Scientist: How does a binder grip a surface of exposed backbone, acidic side chains and a few nonpolar residues? That is the problem at this site on a GGDEF domain-containing protein from Bacteria division TA06.

The target is: MNQGLHTAVVRRRLNEEVLRAERYGHFLSVLVLHVMNGDSESAGFVGAFSILRSVMRGDIRRTDHLQETRSGVLFFILPETPEEGALVVARRMQEHVGPYRVSGSGREASCQLQSRALITSYPVDGSSGDELLDNVDVLGSLVRHHGEEEIYIYSECGDAGSPR

The starting binder, 73 residues long, is: SRSPQVRQYLRSAAALLLRFLERARDDPELKREILAFFERFVAEAESGDPKVVFEAFKRFARAYRRLKRRLRR

In silico complex, binder last:
């Protein structure tokens, strides 16, 4: 599993974009989308996720960056995008996920794909790309322990530890 | 009168302040502290210089993050 290489690529790009945002006085947002409710190793999930990734890449700006960092996880870097703009993007991406159904392993019943979105923004939530990545880790912990919210915004729940 | 960037910084700072004040409704000291930082931000924003206001916004955002940690105690 090559998770370190994907993380290094995202970290380098995010640090570059944060430096550009600081130079020009722009906001920047990170959006991480977790697509779930299926066996992430199954051919059905892999196929649906591949289509979703392609659709989402076509539904963002050319200046935006999208990378799959692991199975079912999409990492977006949204230059010139405040937290509110990232929320709009998150809702739009989640609308793409909602229609998809995949078969459960060992059964023929279908399961609807679900998603959770994590949002952290420069400079509201930190001063560097590395801080934003730390924020993503904090939000990822909330997703693992709660799972009730569709969208987690660091400025609202990150340091307080409570979901909205 | 003001540049679109300065207006965006002002809007964002106001949104953070309002969010904080609602959560701190039962803590007059925290409300006073965040208001003091917001007043300093507004004073610096009067310059109208986007670079100056952006640096001031970053200082306000740091204060917001620091004070937010006290809301859970």
């Amino acid at each position: 599993m090559n998770q370190g290489l994907h993380t290094a690529v995202v970290r380098r790009r995010l640090n570059e974009e944060v430096l550009r945002a600081e130079r020009y006085g722009h906001f920047l947002s990170v959006l991480v989308l977790h697509v779930m409710n299926g066996d992430s190793e199954s051919a059905g999930f892999v196929g649906a996720f591949s289509i979703l990734r392609s659709v989402m890449r076509g539904d963002i700006r050319r200046t935006d960056h999208l990378q799959e960092t692991r199975s079912g996880v999409l990492f977006f870097i949204l230059p010139e995008t405040p937290e509110e703009g990232a929320l709009v993007v998150a809702r739009r991406m989640q609308e793409h996920v909602g229609p998809y159904r995949v078969s459960g392993s060992g059964r023929e019943a279908s399961c609807q794909l679900q998603s959770r979105a994590l949002i952290t923004s420069y400079p509201v939530d930190g001063s560097s790309g590395d801080e934003l990545l730390d924020n993503v880790d904090v939000l990822g912990s909330l997703v693992r322990h709660h799972g009730e919210e569709e969208i987690y915004i660091y400025s609202e729940c990150g340091d307080a530890g409570s979901p909205r | 009168s003001r540049s679109p960037q300065v207006r965006q910084y002002l809007r964002s700072a106001a949104a953070l302040l309002l969010r904080f004040l609602e959560r701190a409704r039962d803590d007059p000291e925290l409300k006073r502290e965040i208001l003091a930082f917001f007043e300093r931000f507004v004073a610096e924003a009067e310059s109208g210089d986007p670079k100056v206001v952006f640096e001031a916004f970053k200082r306000f955002a740091r204060a917001y993050r620091r004070l937010k940690r006290r809301l859970r105690r």

Colleague: It approaches with helices 1 and 3. Every structure and outcome here is inferred from a computational prediction, not measured. Each step edits the template, the best binder so far.

Scientist: In helix 3, Phe54 packs against target Gly25, Phe27, Tyr122 and Pro123, and Phe57 against Phe27, Pro123 and Val124. Should Phe54Gln/Phe57His improve the binder?

Colleague: No, expect a steep decline. No reliable pose emerges, probably because polar replacements suit this nonpolar patch poorly.

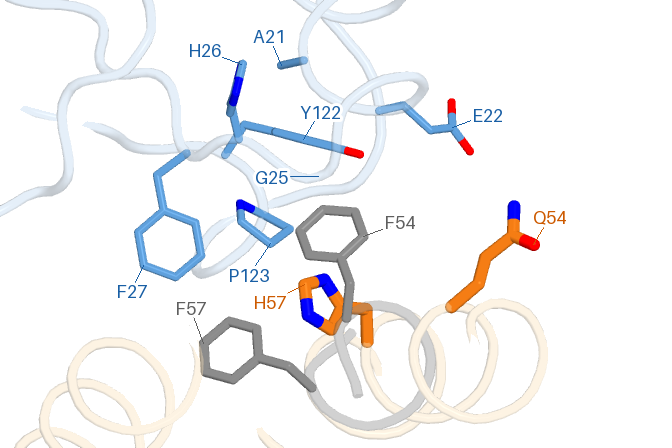
Phe54Gln/Phe57His laid onto the template's pose near Phe27, Tyr122 and Pro123, with old side chains gray, new ones orange and target residues blue. Only one of the repeated predictions is pictured each time, with dashes for its possible hydrogen bonds; only those that persist from model to model count as bonds in the text.

Scientist: Gln8, in helix 1, also touches target Phe27. Which way does affinity move with Gln8Ile/Phe54Thr?

Colleague: Sharply downward, by prediction. Ile8 reaches target Phe27 and Pro82, but Thr54 only grazes Gly25. The binder shifts and loses three hydrogen bonds to target backbone. Threonine may be too short here.

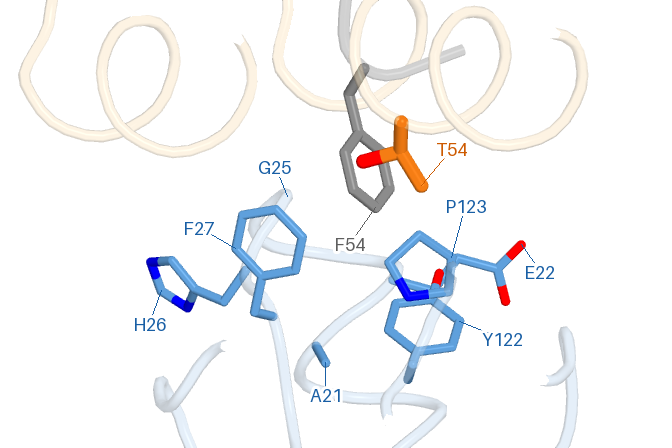
Phe54Thr beside target Gly25, Phe27, Tyr122 and Pro123.

Scientist: Tyr9, in helix 1, rests on target Phe27 and hydrogen-bonds to Gly25's backbone. Does Tyr9Phe/Phe54Leu make a weaker binder?

Colleague: Yes, a much weaker one is predicted. Both replacements still pack, but Phe9 lacks the hydroxyl for that bond, and Leu54 misses target Phe27. Either loss could matter.

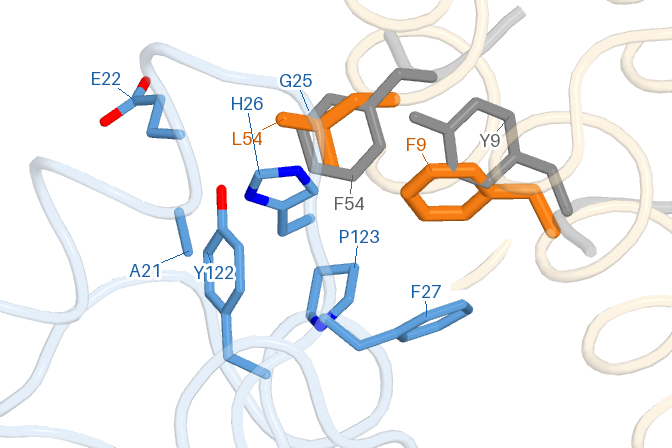
Tyr9Phe/Phe54Leu near target Gly25, Phe27 and Pro123.

Scientist: Further along helix 1, Arg19 pairs with target Glu83, hydrogen-bonds to Ser155 and touches Glu156, whose backbone Arg23 bonds to. Does Arg19Lys/Arg23Gln make the binder stick better?

Colleague: Yes, predicted binding improves, and this becomes the template. Lys19 forms salt bridges with both glutamates and keeps Ser155, while Gln23 retains the backbone bond. Binder Lys68 also gains a bond to Glu156's backbone. The polar network may fit better, though neither edit can be credited alone.

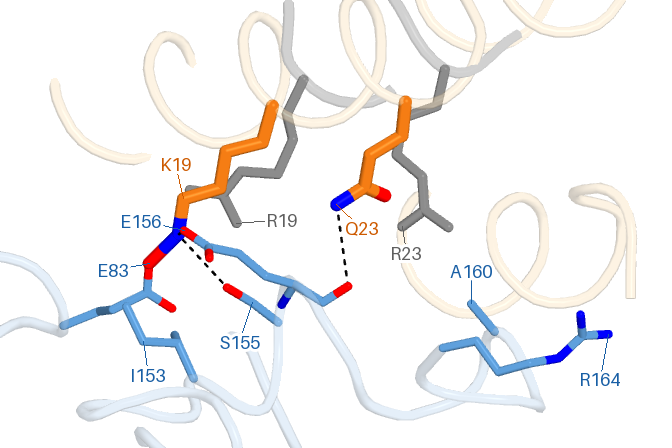
Arg19Lys/Arg23Gln near target Glu83, Ser155 and Glu156.

Scientist: Gln8 lies on target Phe27, Lys19 between the glutamates and Phe54 on the nonpolar patch. Does Gln8Asp/Lys19Arg/Phe54Gln reduce affinity?

Colleague: Yes, predicted affinity drops greatly. Asp8 still touches Phe27, and Arg19 keeps both salt bridges, so these are not unique to lysine. Gln54 trades its packing for a hydrogen bond to target Tyr122, and the pose moves. That lost packing is a likely cause.

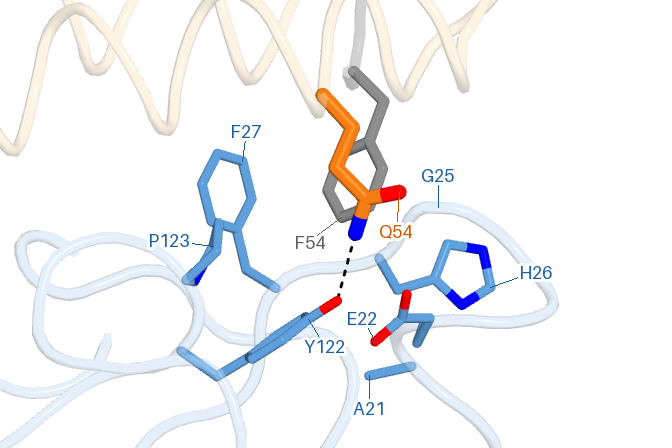
Phe54Gln beside target Gly25, Phe27, Tyr122 and Pro123.

Scientist: Arg65, in helix 3, hydrogen-bonds to the backbone of target Pro123 and Val124 and touches Asp125. Changing it with the pair facing Glu156, is Lys19Arg/Gln23Met/Arg65Phe harmful or helpful?

Colleague: Very harmful in the prediction, with no dependable complex. Neither methionine nor phenylalanine can donate side-chain hydrogen bonds, which may leave target carbonyls without partners.

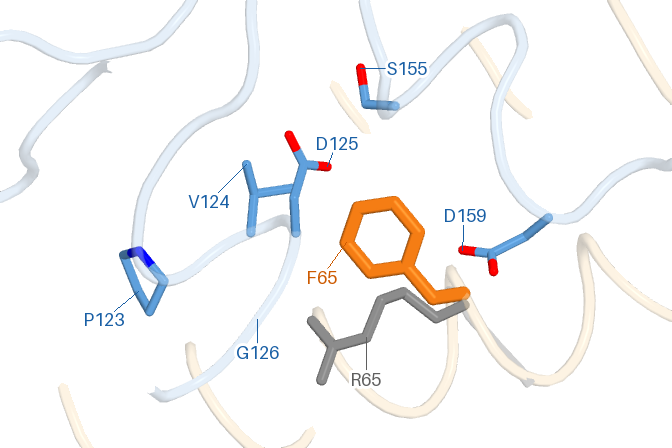
Arg65Phe laid onto the template's pose near target Pro123, Val124 and Asp125.

Scientist: Arg11, in helix 1, just brushes target Glu84, whereas Lys19 has its salt bridges and Phe54 its patch. Should we expect improvement from Arg11Lys/Lys19Leu/Phe54Tyr?

Colleague: No, expect a large decline. The binder finds no convincing placement. Leucine cannot pair with the glutamates, and tyrosine's hydroxyl may fit the patch badly.

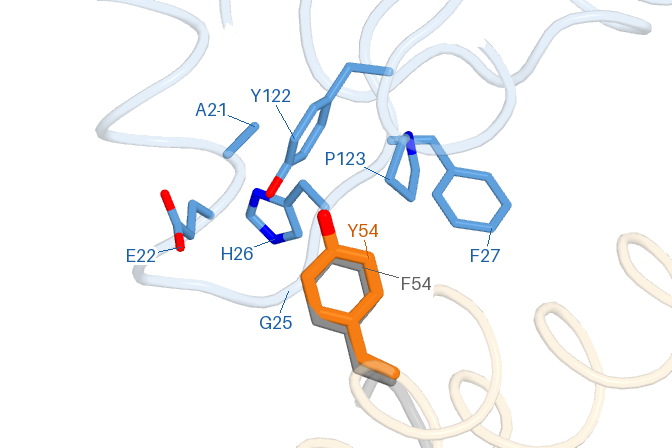
Phe54Tyr laid onto the template's pose near target Gly25, Tyr122 and Pro123.

Scientist: In helix 1, Gln5 bonds to target Tyr24's backbone, Gln8 touches Phe27 and Leu16 touches Val124. Where does Gln5Ser/Gln8Thr/Leu16Met take affinity?

Colleague: Far downward, as modelled. Thr8 and Met16 keep their partners, but Ser5 has no lasting contact. The binder's N-terminus gains contacts, while its Phe54 loses Pro123 and its Ala61 loses Val124, suggesting a poorer seat for helix 3.

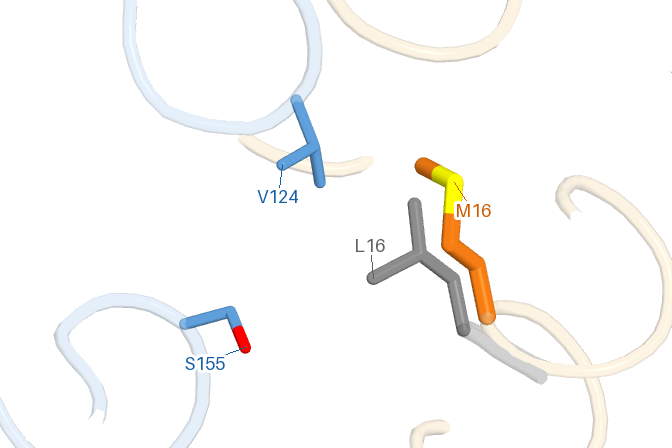
Leu16Met beside target Val124 and Ser155.

Scientist: Tyr64, in helix 3, packs against target Ser155 and bonds to its backbone, and terminal Arg73 skims Ala160. With Gln8 leaning on Phe27, would Gln8Pro/Tyr64Ala/Arg73Gln weaken binding?

Colleague: Yes, considerably, the prediction says. Pro8 hardly reaches target Phe27, Ala64 loses steady contact and Gln73 only grazes Arg164. Binder Lys68 gains a salt bridge to Asp159, apparently too little compensation. Proline may also distort helix 1.

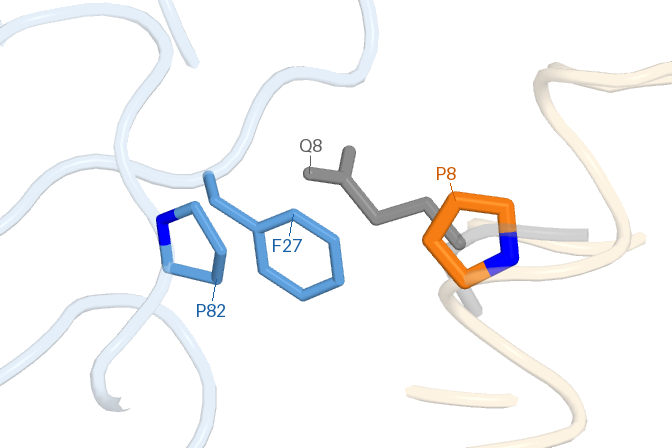
Gln8Pro near target Phe27 and Pro82.

Scientist: Gln23 and Arg65 bond to target backbone, and Phe54 covers the nonpolar patch. Does Gln23Arg/Phe54Asp/Arg65Ser give tighter binding?

Colleague: No, predicted binding is far worse, with no trustworthy pose. Burying aspartate is probably costly, and serine likely falls short of arginine's partners.

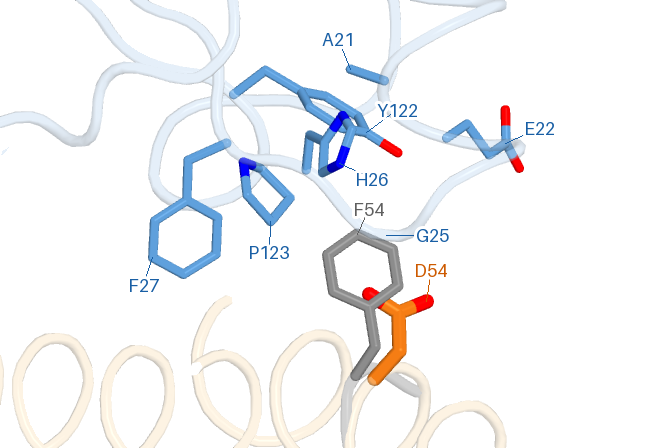
Phe54Asp laid onto the template's pose near target Glu22, Phe27 and Pro123.

Scientist: Phe57 now touches target Phe27 and Pro123, and Tyr64 holds Ser155. Does Phe57Trp/Tyr64Phe lower affinity?

Colleague: Yes, predicted affinity falls, though less drastically. Both new rings reach target Val124, but Phe64 cannot hydrogen-bond to Ser155, and binder Lys68 moves its bond from Glu156 to Tyr154. The extra packing may not repay the missing hydroxyl, or tryptophan may be too bulky.

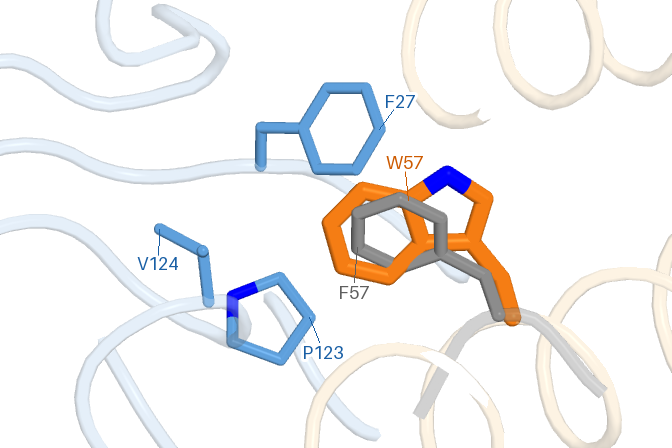
Phe57Trp beside target Phe27, Pro123 and Val124.

Scientist: Leu16 packs against target Val124, while Tyr64 and Arg65 bond to backbone nearby. Does Leu16Gln/Tyr64Gln/Arg65Ser harm or help?

Colleague: It is predicted to harm badly, leaving no credible pose. Val124 plausibly prefers a nonpolar neighbour, and the shorter residues at 64 and 65 may not reach the backbone.

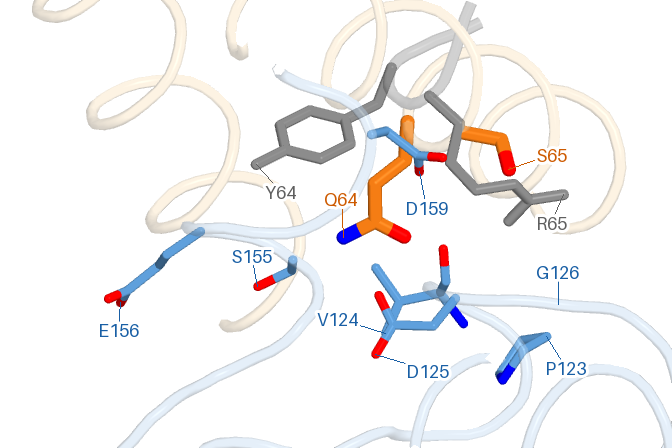
Tyr64Gln/Arg65Ser laid onto the template's pose near target Pro123, Val124 and Ser155.

Scientist: Tyr9 bonds to target Gly25 and shares Phe27 with Ser12, a turn along helix 1. Should Tyr9Trp/Ser12Asp improve things?

Colleague: No, expect a severe decline. The complex is too uncertain to read contacts from. Tryptophan lacks tyrosine's hydroxyl, and aspartate would put charge against an aromatic ring, so either could be responsible.

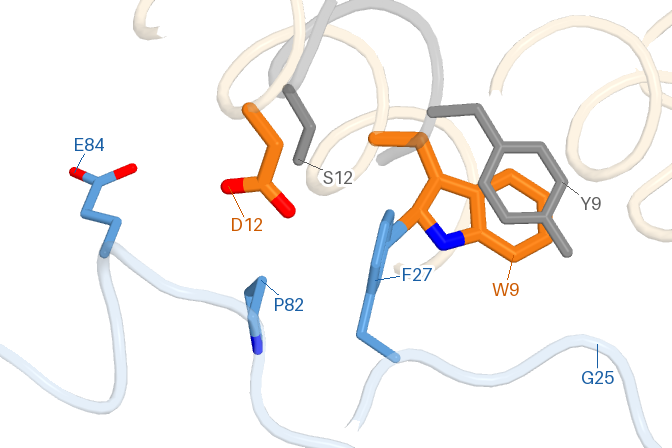
Tyr9Trp/Ser12Asp near target Gly25, Phe27 and Glu84.

Scientist: Gln8 and Ser12 flank target Phe27, and Lys68, in helix 3, bonds to the backbone of Ser155, Glu156 and Gly158. Which direction does affinity take with Gln8Trp/Ser12His/Lys68Tyr?

Colleague: Steeply downward, by prediction, with no settled pose. The larger rings may crowd Phe27, and tyrosine probably cannot serve several carbonyls as lysine's ammonium group can.

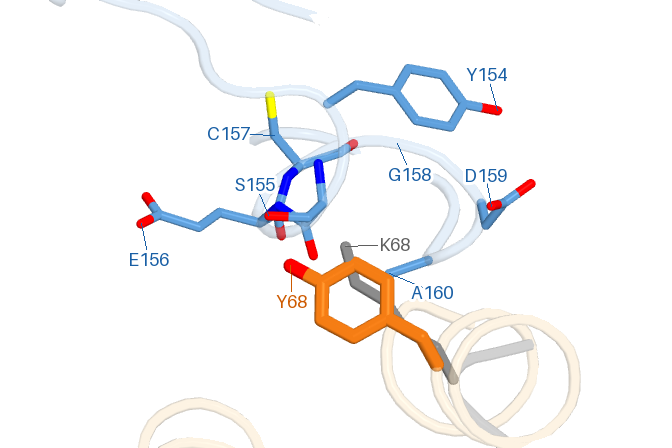
Lys68Tyr laid onto the template's pose near target Ser155, Glu156 and Gly158.

Scientist: Ala15 in helix 1 and Lys51 in helix 3 have no persistent target contacts, while Phe57 lies against Phe27 and Pro123. Is Ala15Ser/Lys51Arg/Phe57Leu a weaker binder?

Colleague: No, it is predicted to be stronger, and becomes the template. Ser15 stays out of contact, Leu57 keeps both partners, and Arg51 bonds to the backbone of target Glu22 and Arg23. Those bonds may explain the gain, despite binder Glu55 nearing the like-charged Glu22, but no edit is isolated.

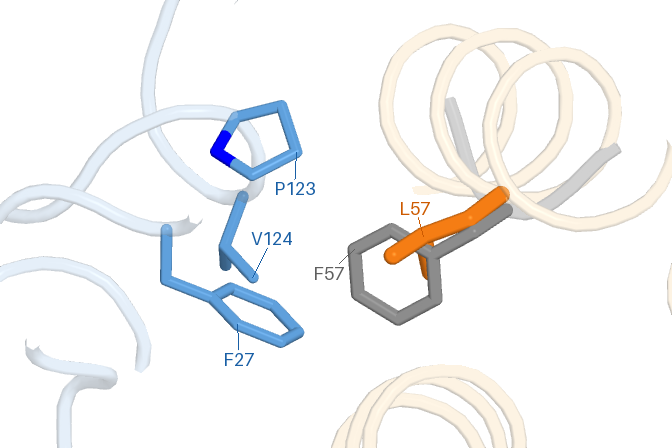
Phe57Leu beside target Phe27, Pro123 and Val124.

Scientist: Tyr64 bonds to target Ser155's backbone, and Arg65 to that of Pro123 and Val124. Arg73 now touches Ala160 and Arg164 and bonds to Ser162. Does Tyr64Glu/Arg65Lys/Arg73Lys improve the grip?

Colleague: No, predicted binding is much worse, and no clear pose forms. Glutamate adds negative charge to an acidic neighbourhood, and lysine may not reproduce Arg65's bonding geometry.

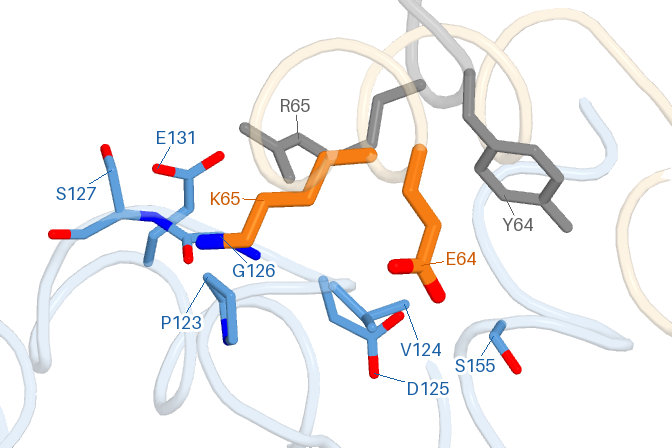
Tyr64Glu/Arg65Lys laid onto the template's pose near target Pro123, Val124 and Ser155.

Scientist: Which design is best overall, and what does this target want?

Colleague: The best carries Ala15Ser/Arg19Lys/Arg23Gln/Lys51Arg/Phe57Leu, and is predicted to be far better than the start, with a confidently modelled interface.

Its sequence is: SRSPQVRQYLRSAASLLLKFLEQARDDPELKREILAFFERFVAEAESGDPRVVFEALKRFARAYRRLKRRLRR

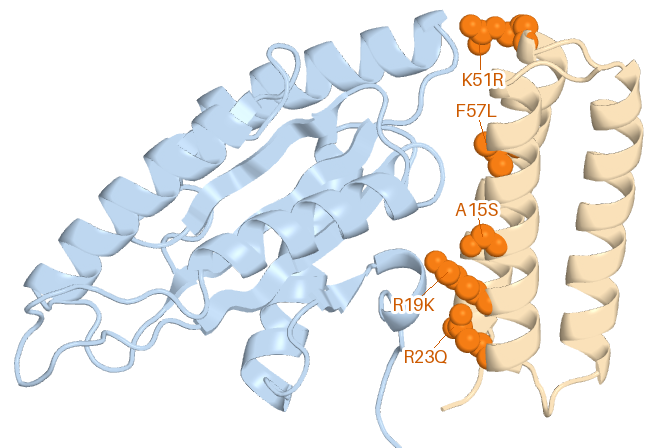
The final complex, with the target pale blue, the binder pale orange and side chains that differ from the start as orange spheres.

Colleague: Since edits always come in groups, single positions are read by inference. The predictions favor nonpolar cover for target Phe27, Tyr122, Pro123 and Val124, supplied by binder Phe54, Leu57, Leu16 and Ala61. Every variant replacing Phe54 fares far worse, whereas position 57 accepts leucine.

Around that core, they favor donors that reach exposed target backbone: Tyr9 to Gly25, Arg51 to Glu22 and Arg23, Tyr64 to Ser155, Arg65 to Pro123 and Val124, and Lys68 to the stretch from Tyr154 to Gly158. Positive side chains suit the target's acids, with Lys19 at Glu83 and Glu156, Lys58 at Glu22 and Arg69 at Asp159.

They disfavor polar or charged residues in the core, bulky rings at binder positions 8 and 12, and removing the tyrosine hydroxyls or Arg65, even when new contacts appear elsewhere.